# A nanobody against ribonuclease VapC, one substitution at a time

The target is the bacterial ribonuclease VapC: MTRYLCDTNCLIASVCDWHEHHARTHAEVQRRNRAGQQLVLATHSLAEIYAVLTRLPPPRRMRGQDALTLIEGNWSDTPATHLTARETWDALRSAQLRNVRGGQMYDALIATAALKARSSAILTWNHRNFEPFAGDIRIESPP

The starting binder is a nanobody: DVQLVESGGGLVQPGGSLRLSCAASESIFSFNDMAWYRQGPGEQRELVAVIFINGKIIYADSVKGRFTISRDNAKNMVYLLMSNLRPEDTAVYYCNRLGQEPWGQGTQVTVSS

Predicted structure:
Amino acid sequence: MTRYLCDTNCLIASVCDWHEHHARTHAEVQRRNRAGQQLVLATHSLAEIYAVLTRLPPPRRMRGQDALTLIEGNWSDTPATHLTARETWDALRSAQLRNVRGGQMYDALIATAALKARSSAILTWNHRNFEPFAGDIRIESPP
Amino acid sequence: DVQLVESGGGLVQPGGSLRLSCAASESIFSFNDMAWYRQGPGEQRELVAVIFINGKIIYADSVKGRFTISRDNAKNMVYLLMSNLRPEDTAVYYCNRLGQEPWGQGTQVTVSS
Repeated sequence: MTRYLCDTNCLIASVCDWHEHHARTHAEVQRRNRAGQQLVLATHSLAEIYAVLTRLPPPRRMRGQDALTLIEGNWSDTPATHLTARETWDALRSAQLRNVRGGQMYDALIATAALKARSSAILTWNHRNFEPFAGDIRIESPP
Repeated sequence: DVQLVESGGGLVQPGGSLRLSCAASESIFSFNDMAWYRQGPGEQRELVAVIFINGKIIYADSVKGRFTISRDNAKNMVYLLMSNLRPEDTAVYYCNRLGQEPWGQGTQVTVSS
């Protein structure tokens, strides 16, 4: 079974119609599901989605209960890969060697989770953020 | 410029039934998690039922077994069938994209003996 990991932004895009890429992302996730591909996610993406949805500017800001409901309904049955403390330290060392900077460190954690899950690809709208990992895993965007 | 229009509310006796309807802009419901909320006097909006993009359905504990949410993508409609209504179900009911703006005007449901 082919596995692919959606980054946090792609997960949000797939279920939130205010996202500029919603229709294309939703359609691509559906296409992959029909093709028998397994969506996986990094466990920390669940927390990031909650943080994003509850901190959006009005009028899009969601109450915590609504954000949690959205996350549970869409991904409670989705395989999630978490990093142990040791794996997180290894990810930091790898990120330093790859010249990862700033907020790109969170994308490095996503990429590390994708590799741990043996994903064949990362699905993202931010290909540039994953470029340090392009030699190790395919970086794809919805068409 | 999504518009949500709720209908089907009214005055009903305890134990009665109502079917609420939600109409929206073309194609919105097949691409969204859709929910019914309700708001009683002086209260915050509370979640009643959700139908997710993936077809999963969740109900608030207070309505489980009595209410049924459904979606007709061909008609671009979402429904809430309410059975065995109680006075505490009295509220303005809203359909919504799971807590996201914009909100419709809602439809009043009053359960009174």

The site on VapC combines helical surfaces, bearing His22, His26, Asp66, Thr69, Leu70, Gly73 and Asn74, with loop residues such as Asp17 and Pro59. The nanobody's CDR1 faces Asp17 and the histidines, CDR2 lies over Thr69 and Gly73, and CDR3 reaches Asp17, Pro59 and Leu70. Its framework also takes part, with Tyr37 hydrogen-bonding to the target's Asp66. Numbering runs sequentially along each chain, without an antibody scheme.

Every structure and binding outcome here is computed, not measured. Each design makes one substitution in the incumbent, the best design so far, and is compared with it.

## R97M

R97M, in CDR3, far outperforms the starting design in silico and becomes the incumbent. Arg97 forms a salt bridge with the target's Asp17, whereas methionine simply packs against it. New hydrogen bonds appear nearby, from binder Asn32 to target His22 and from binder Gln100 to the Asp17 backbone. A smaller, neutral side chain may let these neighbours settle, more than repaying the lost charge pair.

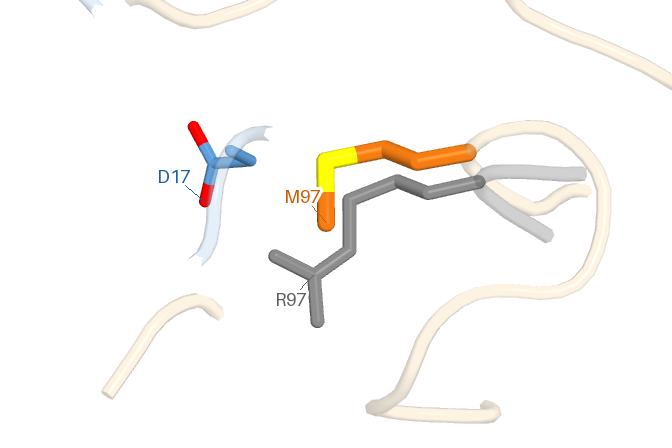
R97M beside target Asp17, with the old side chain in gray, the new one in orange and target residues in blue. These views use one predicted model apiece and draw its polar contacts as dashes; a bond that most other predictions lack is treated as absent in the text.

## V50R

With V50R in CDR2, the nanobody is much less likely to bind, by the model. Valine and arginine both merely graze target Thr69, so the added charge finds no partner. CDR3 gains contacts with the target's Cys16 and Arg60, but in CDR1, Asn32 lets go of target Asp17 and Asp33 loses its hydrogen bond to target Asn74. The bulky arginine seems to shift the interface at CDR1's expense.

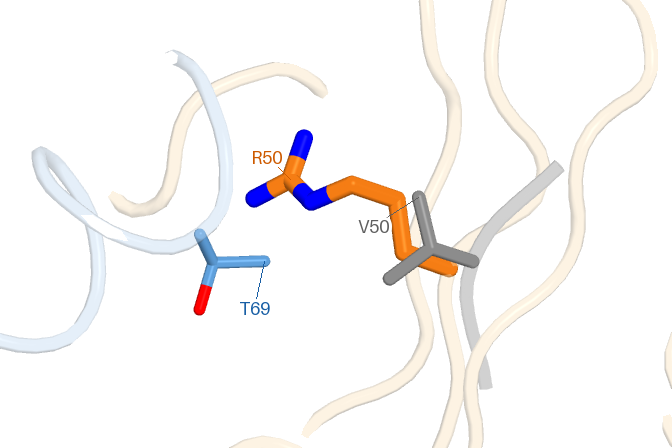
V50R with target Thr69.

## Q100Y

Q100Y, in CDR3, underperforms heavily in silico. Gln100 hydrogen-bonds to the backbone of target Asp17, while the tyrosine design has no reliable predicted pose. A rigid ring probably cannot reach that backbone as a slender, flexible amide does.

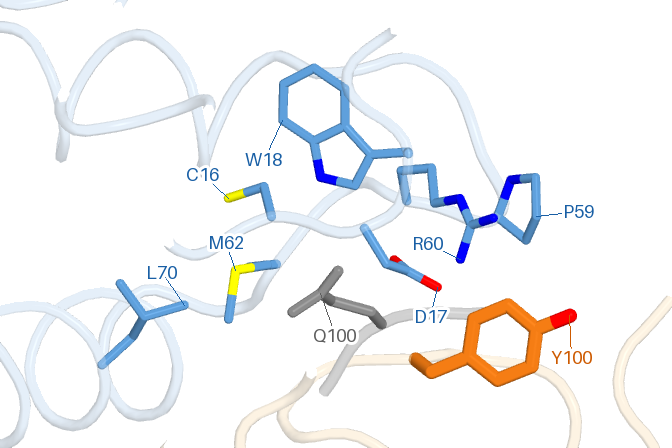
Q100Y with target Cys16, Asp17, Trp18, Pro59, Arg60, Met62 and Leu70.

## E101D

Shortening a CDR3 side chain through E101D makes binding less likely, by the model. Both acids pack against target Pro59, and framework Leu47 gains a contact with target Thr69. However, the hydrogen bonds that arrived with Met97, from Asn32 and Gln100, disappear. Holding the charge closer to the backbone may disturb the loop.

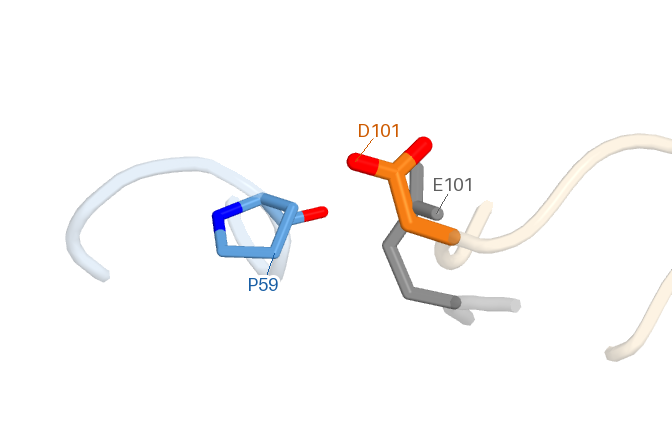
E101D next to target Pro59.

## N54L

The CDR2 substitution N54L falls far below the incumbent in silico. Asn54 hydrogen-bonds to the backbone of target Gly73, and with leucine the model cannot place the nanobody confidently. Leucine is similar in size but has no polar group, which suggests that the hydrogen bond matters.

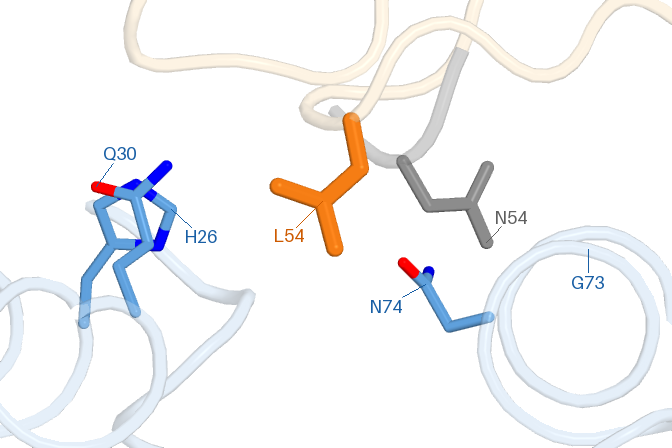
N54L with target His26, Gln30, Gly73 and Asn74.

## L98P

L98P leaves the nanobody far less likely to bind, by the model. Leu98, in CDR3, rests against the target's Thr69 and Leu70, and the proline design yields no dependable pose. Proline both shortens the hydrophobic reach and constrains the backbone, and either could be responsible.

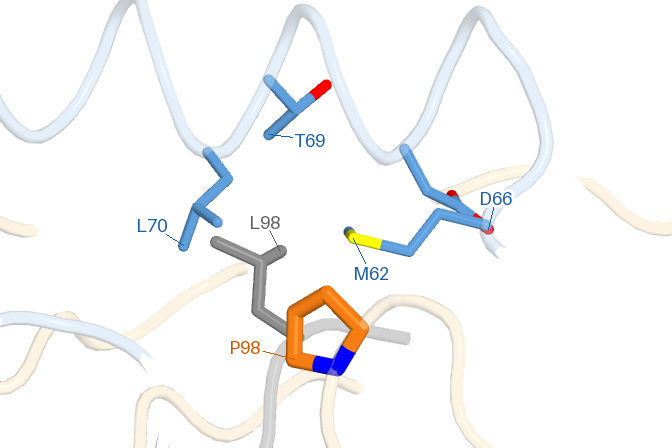
L98P with target Met62, Asp66, Thr69 and Leu70.

## N32R

In CDR1, N32R underperforms by a wide margin in silico. Asn32 packs on target Asp17 and hydrogen-bonds to both it and His22. Arginine might seem a natural partner for the aspartate, yet no trustworthy pose emerges. It is probably too long for a place where a compact amide links the two target residues.

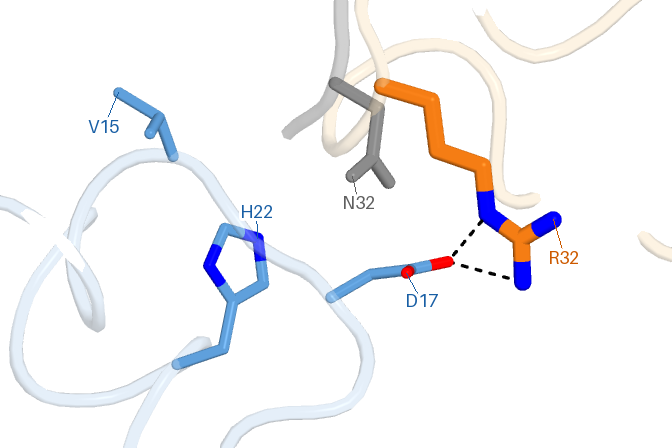
N32R with target Val15, Asp17 and His22.

## G99A

G99A, in CDR3, outperforms the incumbent in silico and replaces it, with Met97 retained. Gly99 only brushes the target's Met62 and Asp66, whereas alanine packs against Asp66. Next door, Gln100 gains a hydrogen bond to the backbone of target Val15 and packs on Trp18, although Leu98 gives up target Thr69. The methyl group plausibly fills a small gap and steadies the loop.

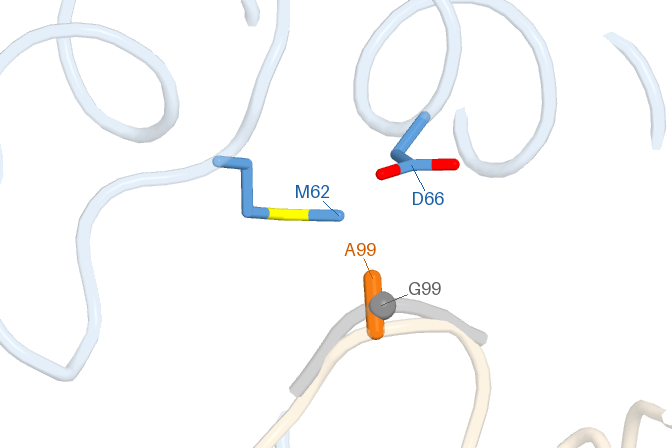
G99A with target Met62 and Asp66.

## F31T

F31T, in CDR1, performs about level with the incumbent in silico and is not kept. Like phenylalanine, threonine packs on target His26 and hydrogen-bonds through its backbone to His22. Gln100 loses its bond to target Val15 at little apparent cost. The aromatic ring looks dispensable.

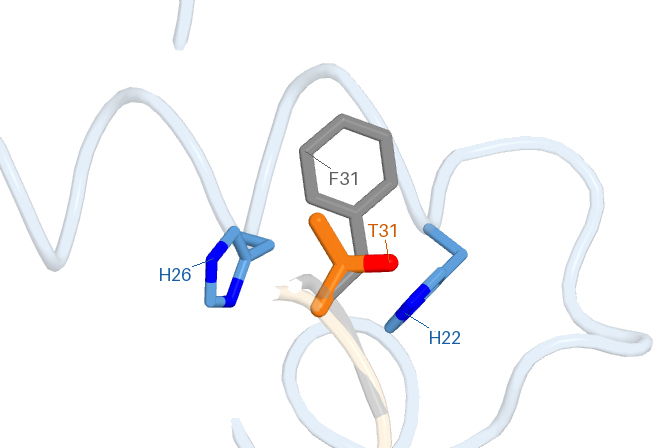
F31T with target His22 and His26.

## E101I

By the model, E101I leaves the likelihood of binding about the same, so Glu101 stays. Isoleucine keeps the packing on target Pro59 and adds contact with Arg60. Together with the aspartate result, this suggests that CDR3 needs no charge here, only enough nonpolar side chain to lie against the proline.

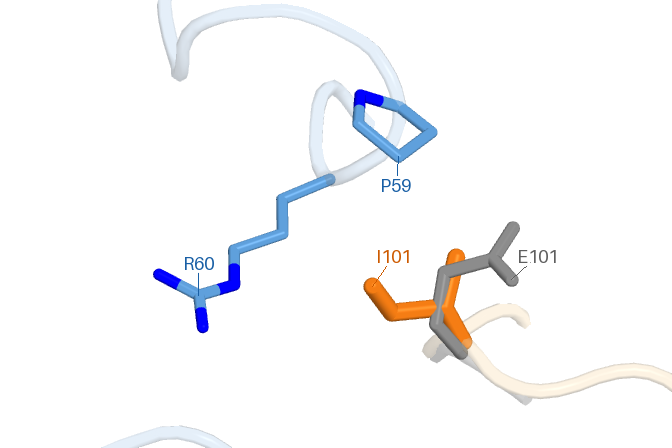
E101I with target Pro59 and Arg60.

## F52P

Binding becomes much less likely with F52P, by the model. Phe52, in CDR2, covers the target's Thr69 and Gly73, where glycine leaves room for a flat ring to approach the helix. The proline design has no confident placement, perhaps because it removes that cover and distorts CDR2 as well.

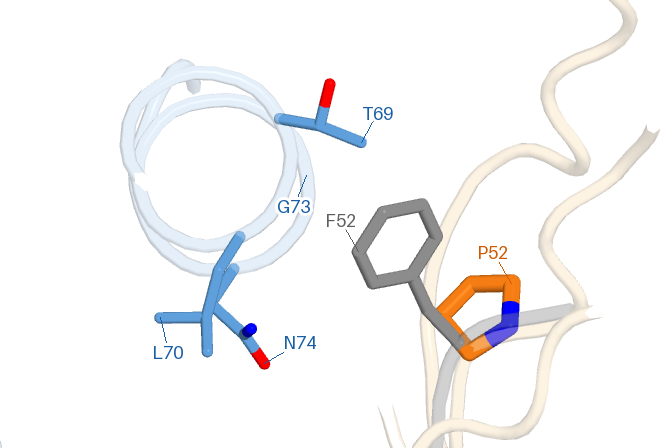
F52P laid onto the earlier design's pose, with target Thr69, Leu70, Gly73 and Asn74.

## F31E

F31E underperforms severely in silico. Phe31's contacts with the target's His22 and His26 give way to an uncertain pose. Since threonine is tolerated at this CDR1 position, losing the ring is an unlikely explanation. The negative charge is the better suspect, possibly because target Asp17 lies in the same region.

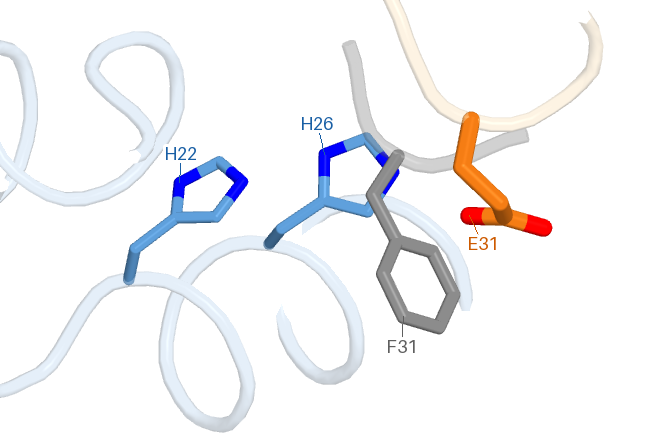
F31E with target His22 and His26.

## I53P

The I53P design is far less likely to bind, by the model. Ile53 packs on target His26, and with proline there is no credible pose to inspect. Proline offers less packing surface and lacks a backbone NH, so it may also reshape CDR2 just ahead of Asn54.

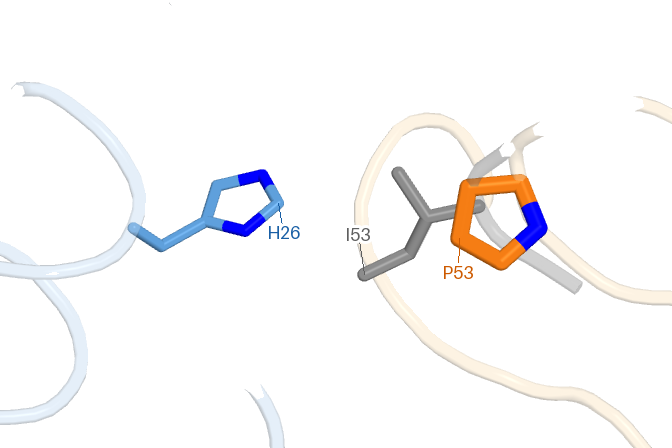
I53P beside target His26.

## M97R

M97R, restoring the original CDR3 residue alongside Ala99, greatly underperforms in silico. Arginine packs on target Asp17, as methionine does, and recovers the salt bridge. Yet Asn32 loses its hydrogen bond to target His22, and Gln100 loses its contacts with target Val15 and Cys16. In both backgrounds, then, arginine appears to cost its neighbours more than its salt bridge returns.

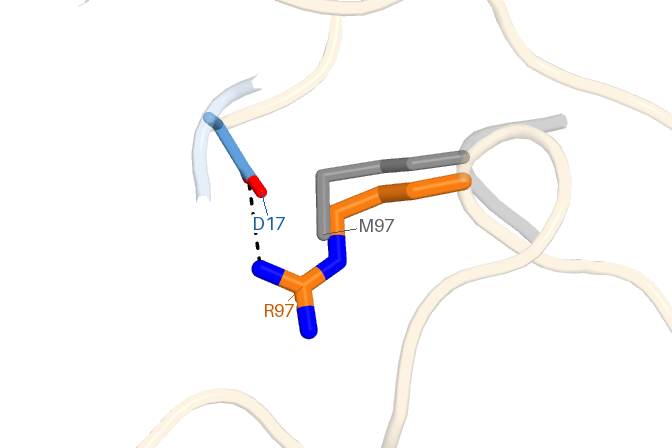
M97R beside target Asp17.

## L98T

By the model, L98T sharply lowers the likelihood of binding. Leu98 now packs on target Leu70, and the threonine design cannot be positioned with confidence. Threonine lacks proline's backbone constraint but fails too, which points toward a need for leucine's hydrophobic reach.

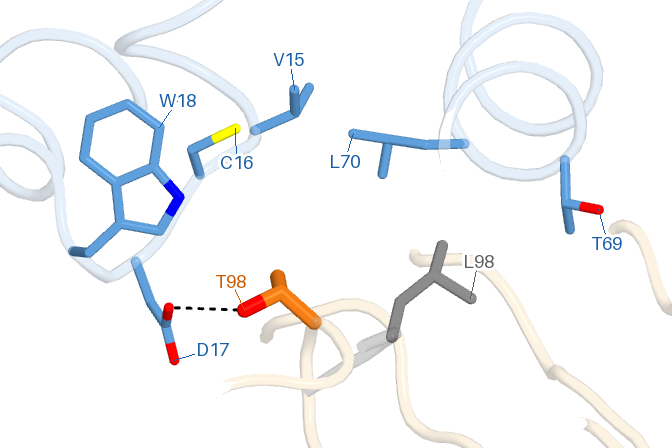
L98T with target Val15, Cys16, Asp17, Trp18, Thr69 and Leu70.

## I53E

I53E trails the incumbent by a long way in silico. Glutamate keeps isoleucine's packing on target His26 and adds a hydrogen bond to it. Contacts also form elsewhere, including binder Gln44 with target Arg63 and binder Ile58 with target Glu72. But Phe31 and Asn32 both lose their hydrogen bonds to target His22, and Asn32 stops packing on Asp17. As with V50R, the gains seem to come from a shift that loosens CDR1.

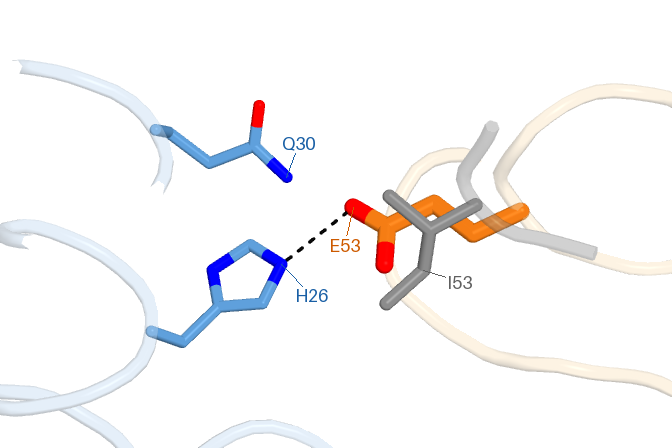
I53E with target His26 and Gln30.

## L98E

The model finds binding far less likely with L98E. Leucine's contact with target Leu70 gives way to no well-defined pose. Glutamate has the length that proline and threonine lack, but would bring a charge against a hydrophobic residue. All three results fit a need for a sizeable nonpolar side chain here.

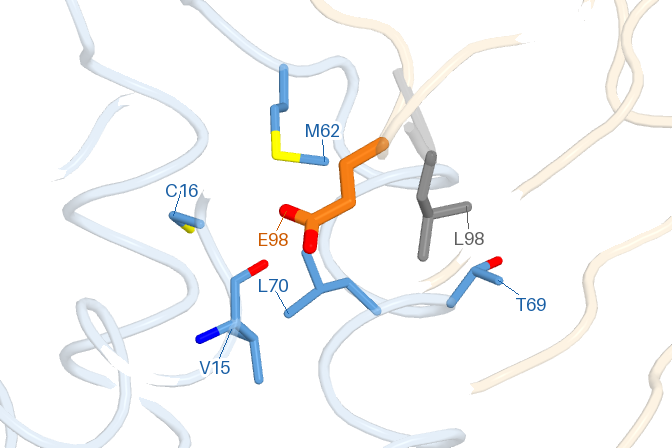
L98E laid onto the earlier design's pose, with target Val15, Cys16, Met62, Thr69 and Leu70.

## F31R

F31R outperforms the incumbent in silico and is carried forward. Arginine preserves the backbone hydrogen bond to target His22 and the packing on His26, and extends that packing to His22 and Ala23. Binder Leu47 and Lys56 also gain contacts, with target Thr69 and Gly73 respectively. The long side chain seems to cover more of the helix. Its charge may help too, given that threonine makes no difference and glutamate fares badly, though it forms no salt bridge.

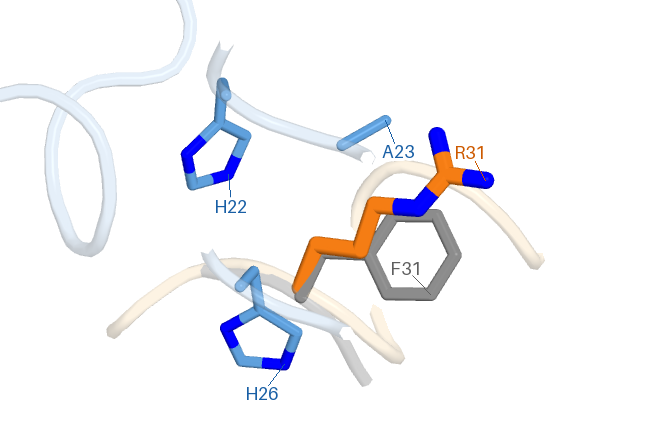
F31R with target His22, Ala23 and His26.

## The final design

The best design overall combines R97M, G99A and F31R: DVQLVESGGGLVQPGGSLRLSCAASESIFSRNDMAWYRQGPGEQRELVAVIFINGKIIYADSVKGRFTISRDNAKNMVYLLMSNLRPEDTAVYYCNMLAQEPWGQGTQVTVSS

It has a confidently predicted interface and is far more likely to bind than the starting nanobody, by the model.

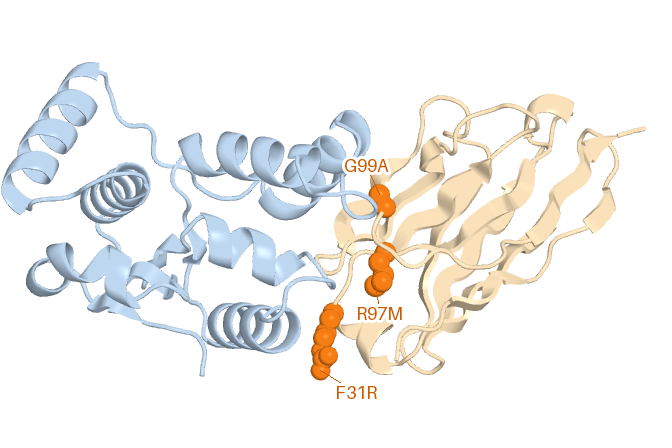
The whole final complex, with the target in pale blue, the binder in pale orange and the side chains that differ from the start as orange spheres.

## What VapC wants from a binder

In CDR3, the predictions favor neutral methionine at 97 against target Asp17, hydrophobic leucine at 98 against Leu70, and a small alanine at 99 against Asp66. They favor glutamine at 100 for hydrogen bonds to the target backbone at Val15 and Asp17. Position 101 accepts glutamate or isoleucine beside target Pro59, but does less well with aspartate.

In CDR1, they favor arginine at 31 along the target's His22 and His26, and compact asparagine at 32 between Asp17 and His22. In CDR2, they favor keeping small Val50, aromatic Phe52 over target Thr69 and Gly73, nonpolar Ile53 on His26, and Asn54 bonded to the Gly73 backbone. The binder's Asp33, Tyr37, Arg45, Leu47 and Lys56 also contact the target, but their preferences are untested.

The predictions argue against arginine at 32, 50 or 97, glutamate at 31, 53 or 98, and proline at 52, 53 or 98, as well as leucine at 54, threonine at 98 and tyrosine at 100. A new salt bridge or hydrogen bond is a poor trade when it loosens the hold of CDR1 and CDR3 around the target's Asp17 and His22.